Substitutions in a nanobody against a phage head-tail connector protein

The starting design was a 113-residue nanobody, modelled against a largely helical face of the phage gp6-like head-tail connector protein from Intestinimonas butyriciproducens. All structures and changes in binding were computed, and none was measured at the bench.

Target sequence: MDADKLARLKAYMHAEDEEDGLLCSLYEAAVTYLSGAGISDTPARASLYELAAFGLTLGYYDEMRRTDQDNPRVEENPALRRIINQLKLGEPGVL

Starting nanobody: EVQLVESGGGVVQPGGSLRLSCVASRIDFRLAVMAWYRQTPGNQRDWLATILPTGTTYYADSVKGRFTVSRDNAKNTVYLQMNSLRPEDTALYYCRDLNLRYWGQGTLVTVSS

Predicted structure:
Amino acid sequence: MDADKLARLKAYMHAEDEEDGLLCSLYEAAVTYLSGAGISDTPARASLYELAAFGLTLGYYDEMRRTDQDNPRVEENPALRRIINQLKLGEPGVL
Amino acid sequence: EVQLVESGGGVVQPGGSLRLSCVASRIDFRLAVMAWYRQTPGNQRDWLATILPTGTTYYADSVKGRFTVSRDNAKNTVYLQMNSLRPEDTALYYCRDLNLRYWGQGTLVTVSS
């Protein structure tokens, strides 16, 4: 994970510098999921792909913190799900 | 449909051990980010542990050193080994797939003298 991307992720999540290893590991898990779903990081879709990967990473991170589960930040993230679906439909290999 | 089925709960004395299992079906388990939670009556579900596809694990402070999460991708199963159990560990235990955000039905653990 390159330094510019890590810096953007930390800004997106409001994360501390001491969590770089955690964030890299969670981000790699997000990329693993997107890859397994057939979603590619292409230049044409780079911003939307990053938003999906960061959204998944934030989701994993929030589940690991003590949060109010009666009022979760997102129990189901409809925006993230729409973004992932849009990326999937735009894949070059789709007939 | 995605299904997560927890098992291995039961009654155990303080200081005892239990091993919980969560079998996942209809998901690509090799990609799964799996987590364990517990819930007592009238309270929120508390996060306990997460295991990444790589096998990397994270734990809540309340269980660190006593609980161990592991996975067996060939069996589509995540485990929670619980040692040195205390009465305050009495709860309904759930697994969750953090990508698809499905919950299991829960398995009850009772720690009592």

Numbering runs sequentially along each chain. In the binder's CDR1, L31 lay against target T32 and G36, while its CDR2 covered target L22, S25, L26 and M64. Binder V33, L98 and N99 gathered around target Y60. Target E63 formed salt bridges with R96 and R101 of CDR3 and a hydrogen bond with framework Y37. This design was the first template, meaning the best so far, on which substitutions were made.

The first design changed V to I at position 33, R to K at 96 and L to R at 98, and was predicted to be strongly affinity-lowering. Binder V33 and L98 had touched target Y60, and R96 had paired with target E63. The variant could not be placed reliably. A charge in the nonpolar cluster may have been costly, but its effect was not isolated.

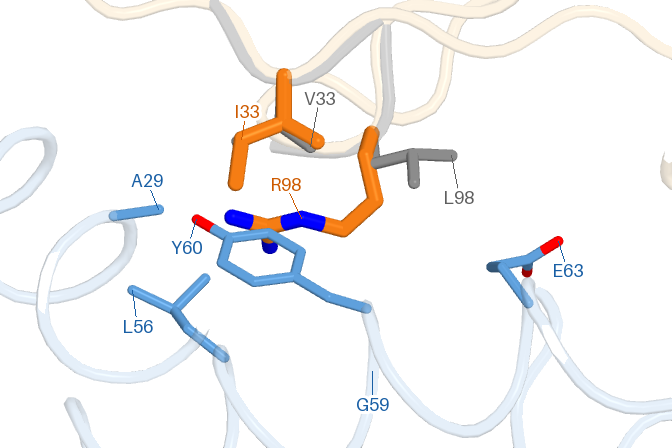
L to R at 98 and V to I at 33 are overlaid on the earlier pose near target Y60 and E63, with old side chains gray, new ones orange and target residues blue. The close-ups each come from a single predicted structure, whose polar contacts are dashed; the text counts only contacts that most of the models share.

With L to Y at position 31 and R to N at 96, modelled binding improved. Binder Y31 kept the leucine's contacts with target T32 and G36, perhaps covering more of the flat surface that a glycine leaves on a helix. Binder N96 gave up the salt bridge to target E63, and framework Q44 lost its hydrogen bond to the backbone of target Q69, so the contacts did not readily explain the gain. Both substitutions entered the template.

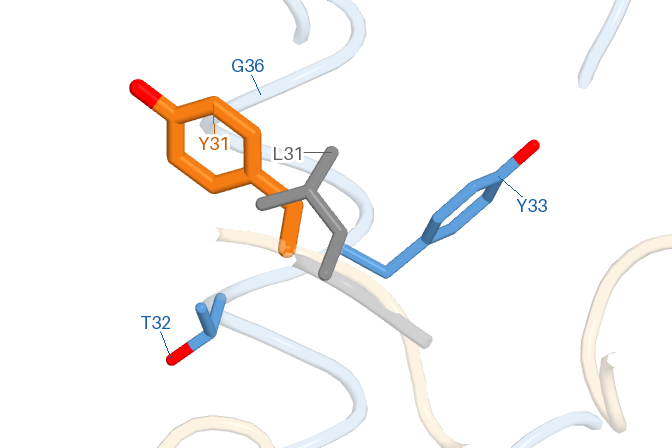
L to Y at 31 is shown beside target T32, Y33 and G36.

For the binder carrying Y to R at position 31 and Y to G at 58, predicted association was heavily disfavored relative to the template. No dependable pose emerged. Two rings had gone, one that had covered target T32 and G36 and another, in CDR2, that had covered target L22 and M64, where glycine offered no replacement side chain.

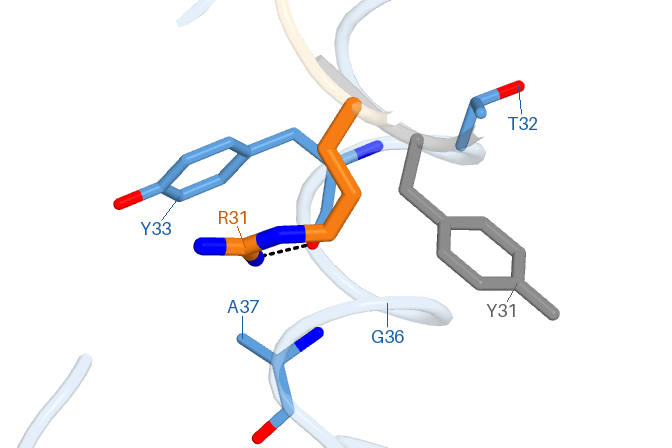
Y to R at 31 is shown with target T32, Y33, G36 and A37.

On changing V to T at position 33 and P to M at 53, computed binding suffered badly, and the binder's placement became uncertain. The valine had met target Y60, and the CDR2 proline target A29 and T32. Threonine brings a hydroxyl to a nonpolar contact, and methionine removes proline's backbone restraint; either could have mattered.

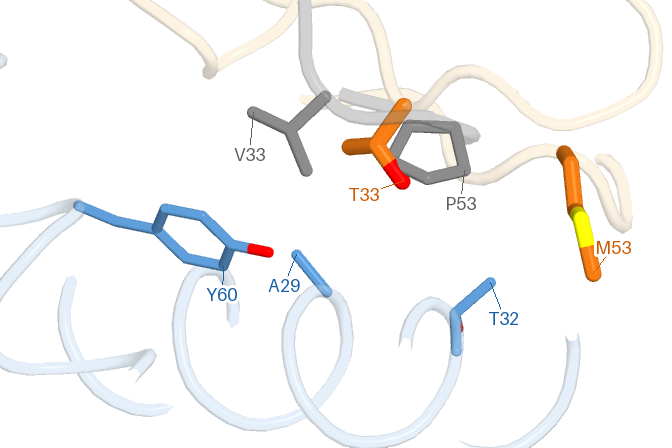
P to M at 53 and V to T at 33 appear with target A29, T32 and Y60.

It seemed that N to S at position 99 and R to G at 101 left predicted affinity far lower. Binder N99 had touched target Y33 and hydrogen-bonded to target Y60, while R101 had paired with target E63. The shorter residues presumably fell short of these partners, though there was no trustworthy pose to check.

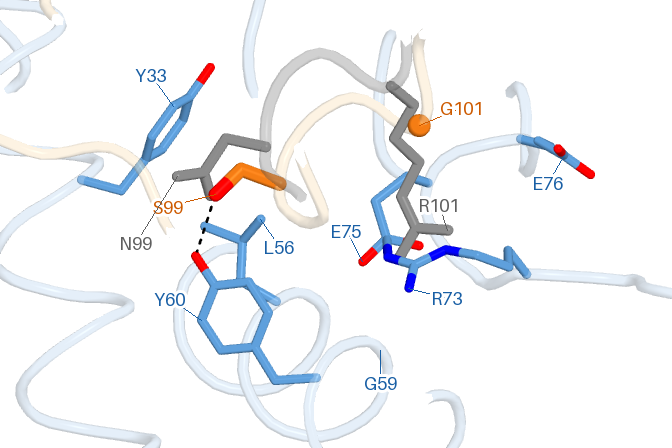
N to S at 99 and R to G at 101 appear with target Y33, Y60 and E75.

The design with R to K at position 30, Y to F at 31 and N to D at 99 was computed to be sharply affinity-lowering. Binder K30 lost only a glancing contact with target T32. Binder F31 and D99 kept their predecessors' contacts, and Y58 even gained a hydrogen bond to target S25. The contacts left this drop unexplained.

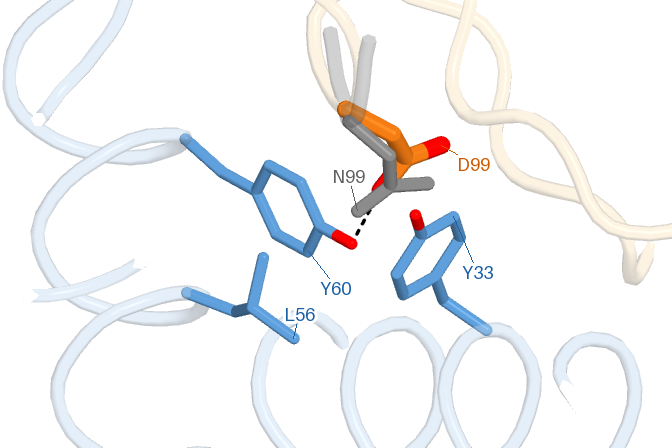
N to D at 99 is shown among target Y33, L56 and Y60.

Once A to I at position 32 and R to Y at 101 were made, binding was expected to improve. Binder I32 reached target Y33, where alanine had made no lasting contact. Binder Y101 traded the salt bridge with target E63 for packing against target R73, E75 and E76, and binder T50 regained the contact with target M64 seen in the starting design. Broader packing plausibly outweighed the lost charge pair, and both substitutions were carried forward.

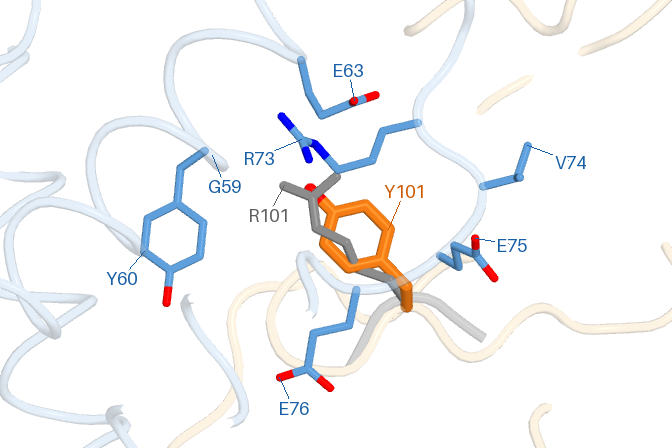
R to Y at 101 is shown with target E63, R73, E75 and E76.

For the design with Y to M at position 31 and T to R at 50, modelled association was strongly disfavored, with no settled pose. Methionine replaced the ring over target T32 and G36, and a long, charged arginine may have fitted poorly where the small CDR2 threonine had met target M64.

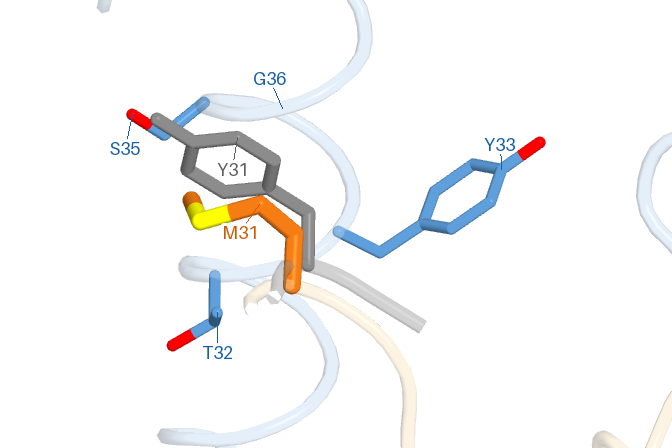
Y to M at 31 appears beside target T32, Y33, S35 and G36.

With Y to N at position 31 and Y to Q at 101, predicted binding suffered greatly. Binder N31 still met target T32 and G36, but Q101 kept only target E75, losing R73 and E76. Framework Q44 also parted from target P72. The amides probably supplied less packing surface than the rings.

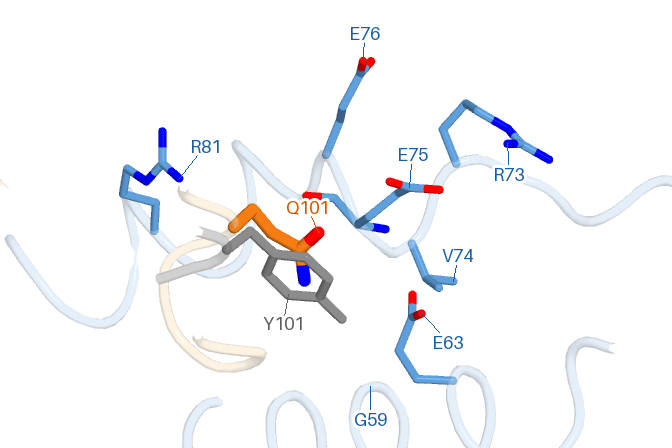
Y to Q at 101 appears with target R73, E75 and E76.

Changing L to F at position 98 and L to N at 100 appeared to leave computed affinity far lower. In CDR3, L98 had rested against target Y60, while L100 had only grazed target Y33, E76 and R81. The new contacts could not be established. A rigid ring at 98 may have crowded target Y60, although the substitution at 100 could also have contributed.

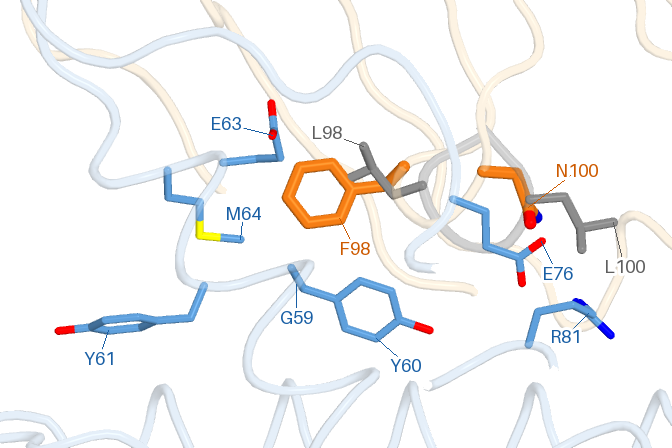
L to F at 98 and L to N at 100 are overlaid on the earlier pose near target Y60, E63, E76 and R81.

The design with Y to L at position 31, I to A at 32 and Y to R at 101 was predicted to be affinity-lowering. These reversions restored the salt bridge from binder R101 to target E63, and binder L31 touched target T32, Y33 and G36. However, binder A32 lost target Y33, R101 lacked the tyrosine's contacts with target R73 and E76, and binder Q44 and L52 lost target P72 and A29, respectively. Packing again seemed worth more than that salt bridge.

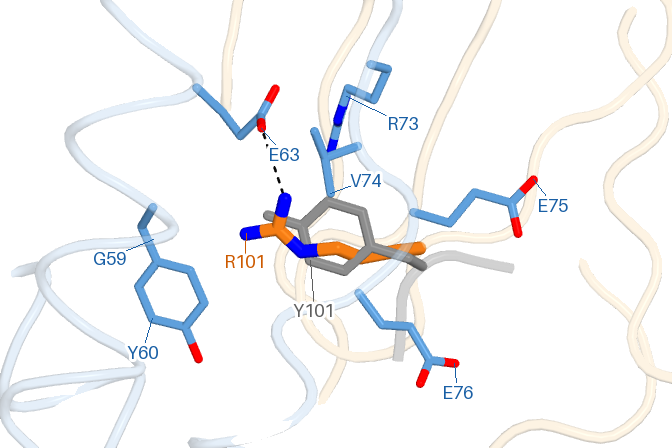
Y to R at 101 is shown with target E63, R73, E75 and E76.

With R to S at position 30 and V to F at 33, binding was expected to be severely compromised. Binder R30 had merely brushed target T32, whereas V33 had sat against target Y60. No reliable placement was found, and the bulk of phenylalanine beside that tyrosine was a plausible, though unproven, cause.

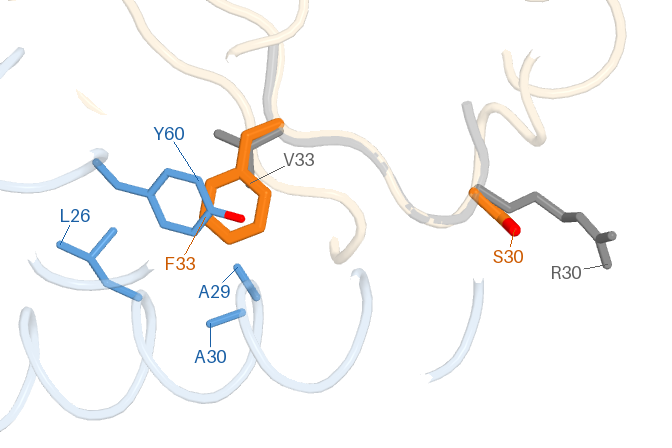
V to F at 33 and R to S at 30 are overlaid on the earlier pose near target L26, A29 and Y60.

For the binder carrying N to R at position 96, N to D at 99 and L to Q at 100, predicted association was favored over the template. Binder R96 recovered its salt bridge with target E63, and Q100 settled against target Y33, which the leucine had only skimmed. Binder D99 kept the asparagine's contacts with target Y33 and Y60, including the hydrogen bond to Y60. The restored charge pair may have helped, but no substitution could be credited alone. All three entered the template.

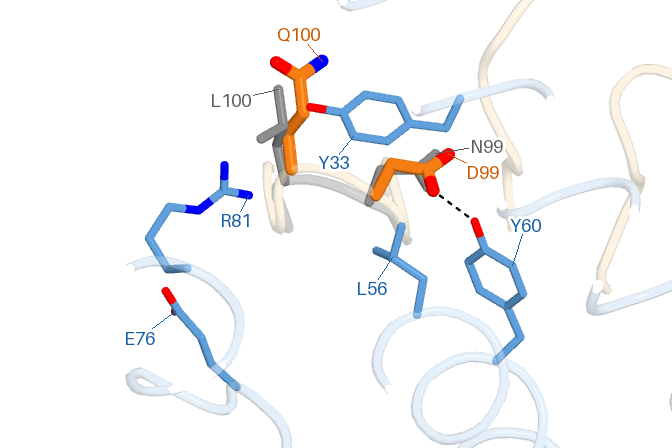
N to D at 99 and L to Q at 100 appear with target Y33, Y60, E76 and R81.

On changing Y to E at position 31 and D to L at 99, modelled binding suffered heavily, and the pose became doubtful. A carboxylate replaced the ring that had covered target T32 and G36, and a leucine side chain could not supply the aspartate's hydrogen bond to target Y60. Either loss might have been responsible.

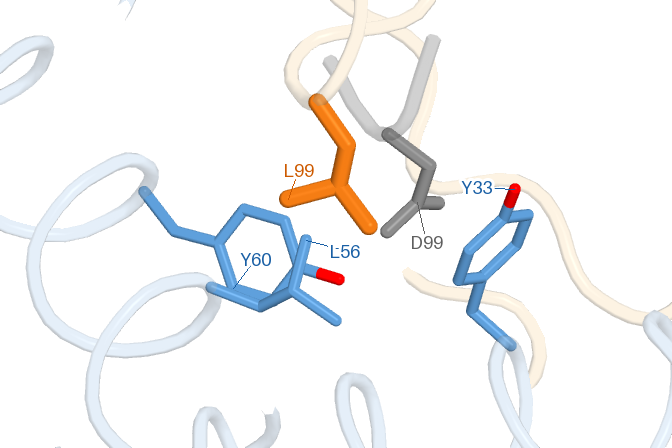
D to L at 99 is overlaid on the earlier pose among target Y33, L56 and Y60.

It seemed that Y to W at position 31, T to Q at 50 and D to E at 99 left predicted affinity much lower. The old residues had met target T32 and G36, target M64, and target Y33 and Y60, respectively. Every replacement was larger, which suggested crowding, but the complex was too uncertain to show it.

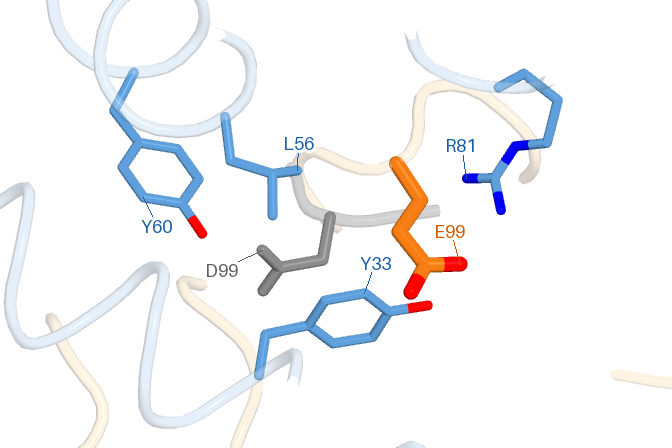
D to E at 99 is overlaid on the earlier pose beside target Y33, L56 and Y60.

The design with Y to V at position 31 and D to I at 99 was computed to be strongly affinity-lowering. Binder V31 touched target T32 and Y33 but no longer G36. Binder I99 still lay against target Y33 and Y60, without the hydrogen bond. Binder I32 and Q100 lost target Y33, and binder L52 lost target A29. New contacts from binder Y58 to target S25 and binder L98 to target E63 apparently did not compensate.

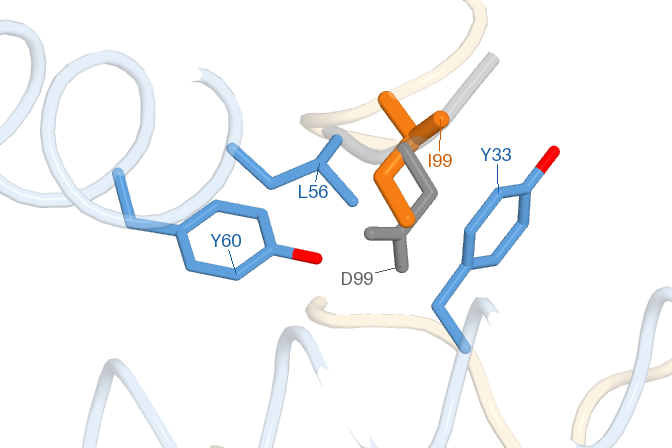
D to I at 99 is shown among target Y33, L56 and Y60.

The best design overall was the template that had gained R96, D99 and Q100. It was predicted to bind far better than the starting nanobody, with a confidently modelled interface. Its net substitutions were L to Y at 31, A to I at 32, N to D at 99, L to Q at 100 and R to Y at 101.

Final nanobody: EVQLVESGGGVVQPGGSLRLSCVASRIDFRYIVMAWYRQTPGNQRDWLATILPTGTTYYADSVKGRFTVSRDNAKNTVYLQMNSLRPEDTALYYCRDLDQYYWGQGTLVTVSS

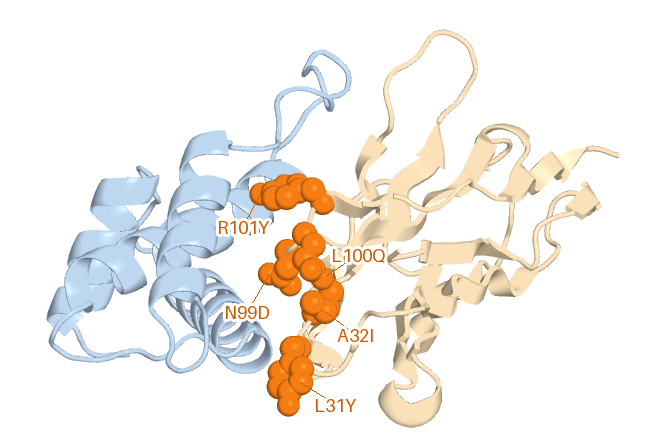
The final complex is shown with the target pale blue, the binder pale orange and the side chains that differ from the start as orange spheres.

Against this target, the predictions favored close packing around target Y33 and Y60, supplied by binder I32, V33, L98 and Q100, with asparagine or aspartate at 99 hydrogen-bonding to target Y60. They favored tyrosine at binder 31, over target T32 and G36, and at 101, beside target E76, leaving binder R96 and Y37 to engage target E63. Binder W47, T50, L52, P53 and Y58 covered the neighboring helical surface, including target M64. Since substitutions always came in groups, the warnings remained tentative: the predictions disfavored designs that replaced those tyrosines, enlarged binder positions 33, 50 or 98, or put a nonpolar, shorter or longer side chain at 99.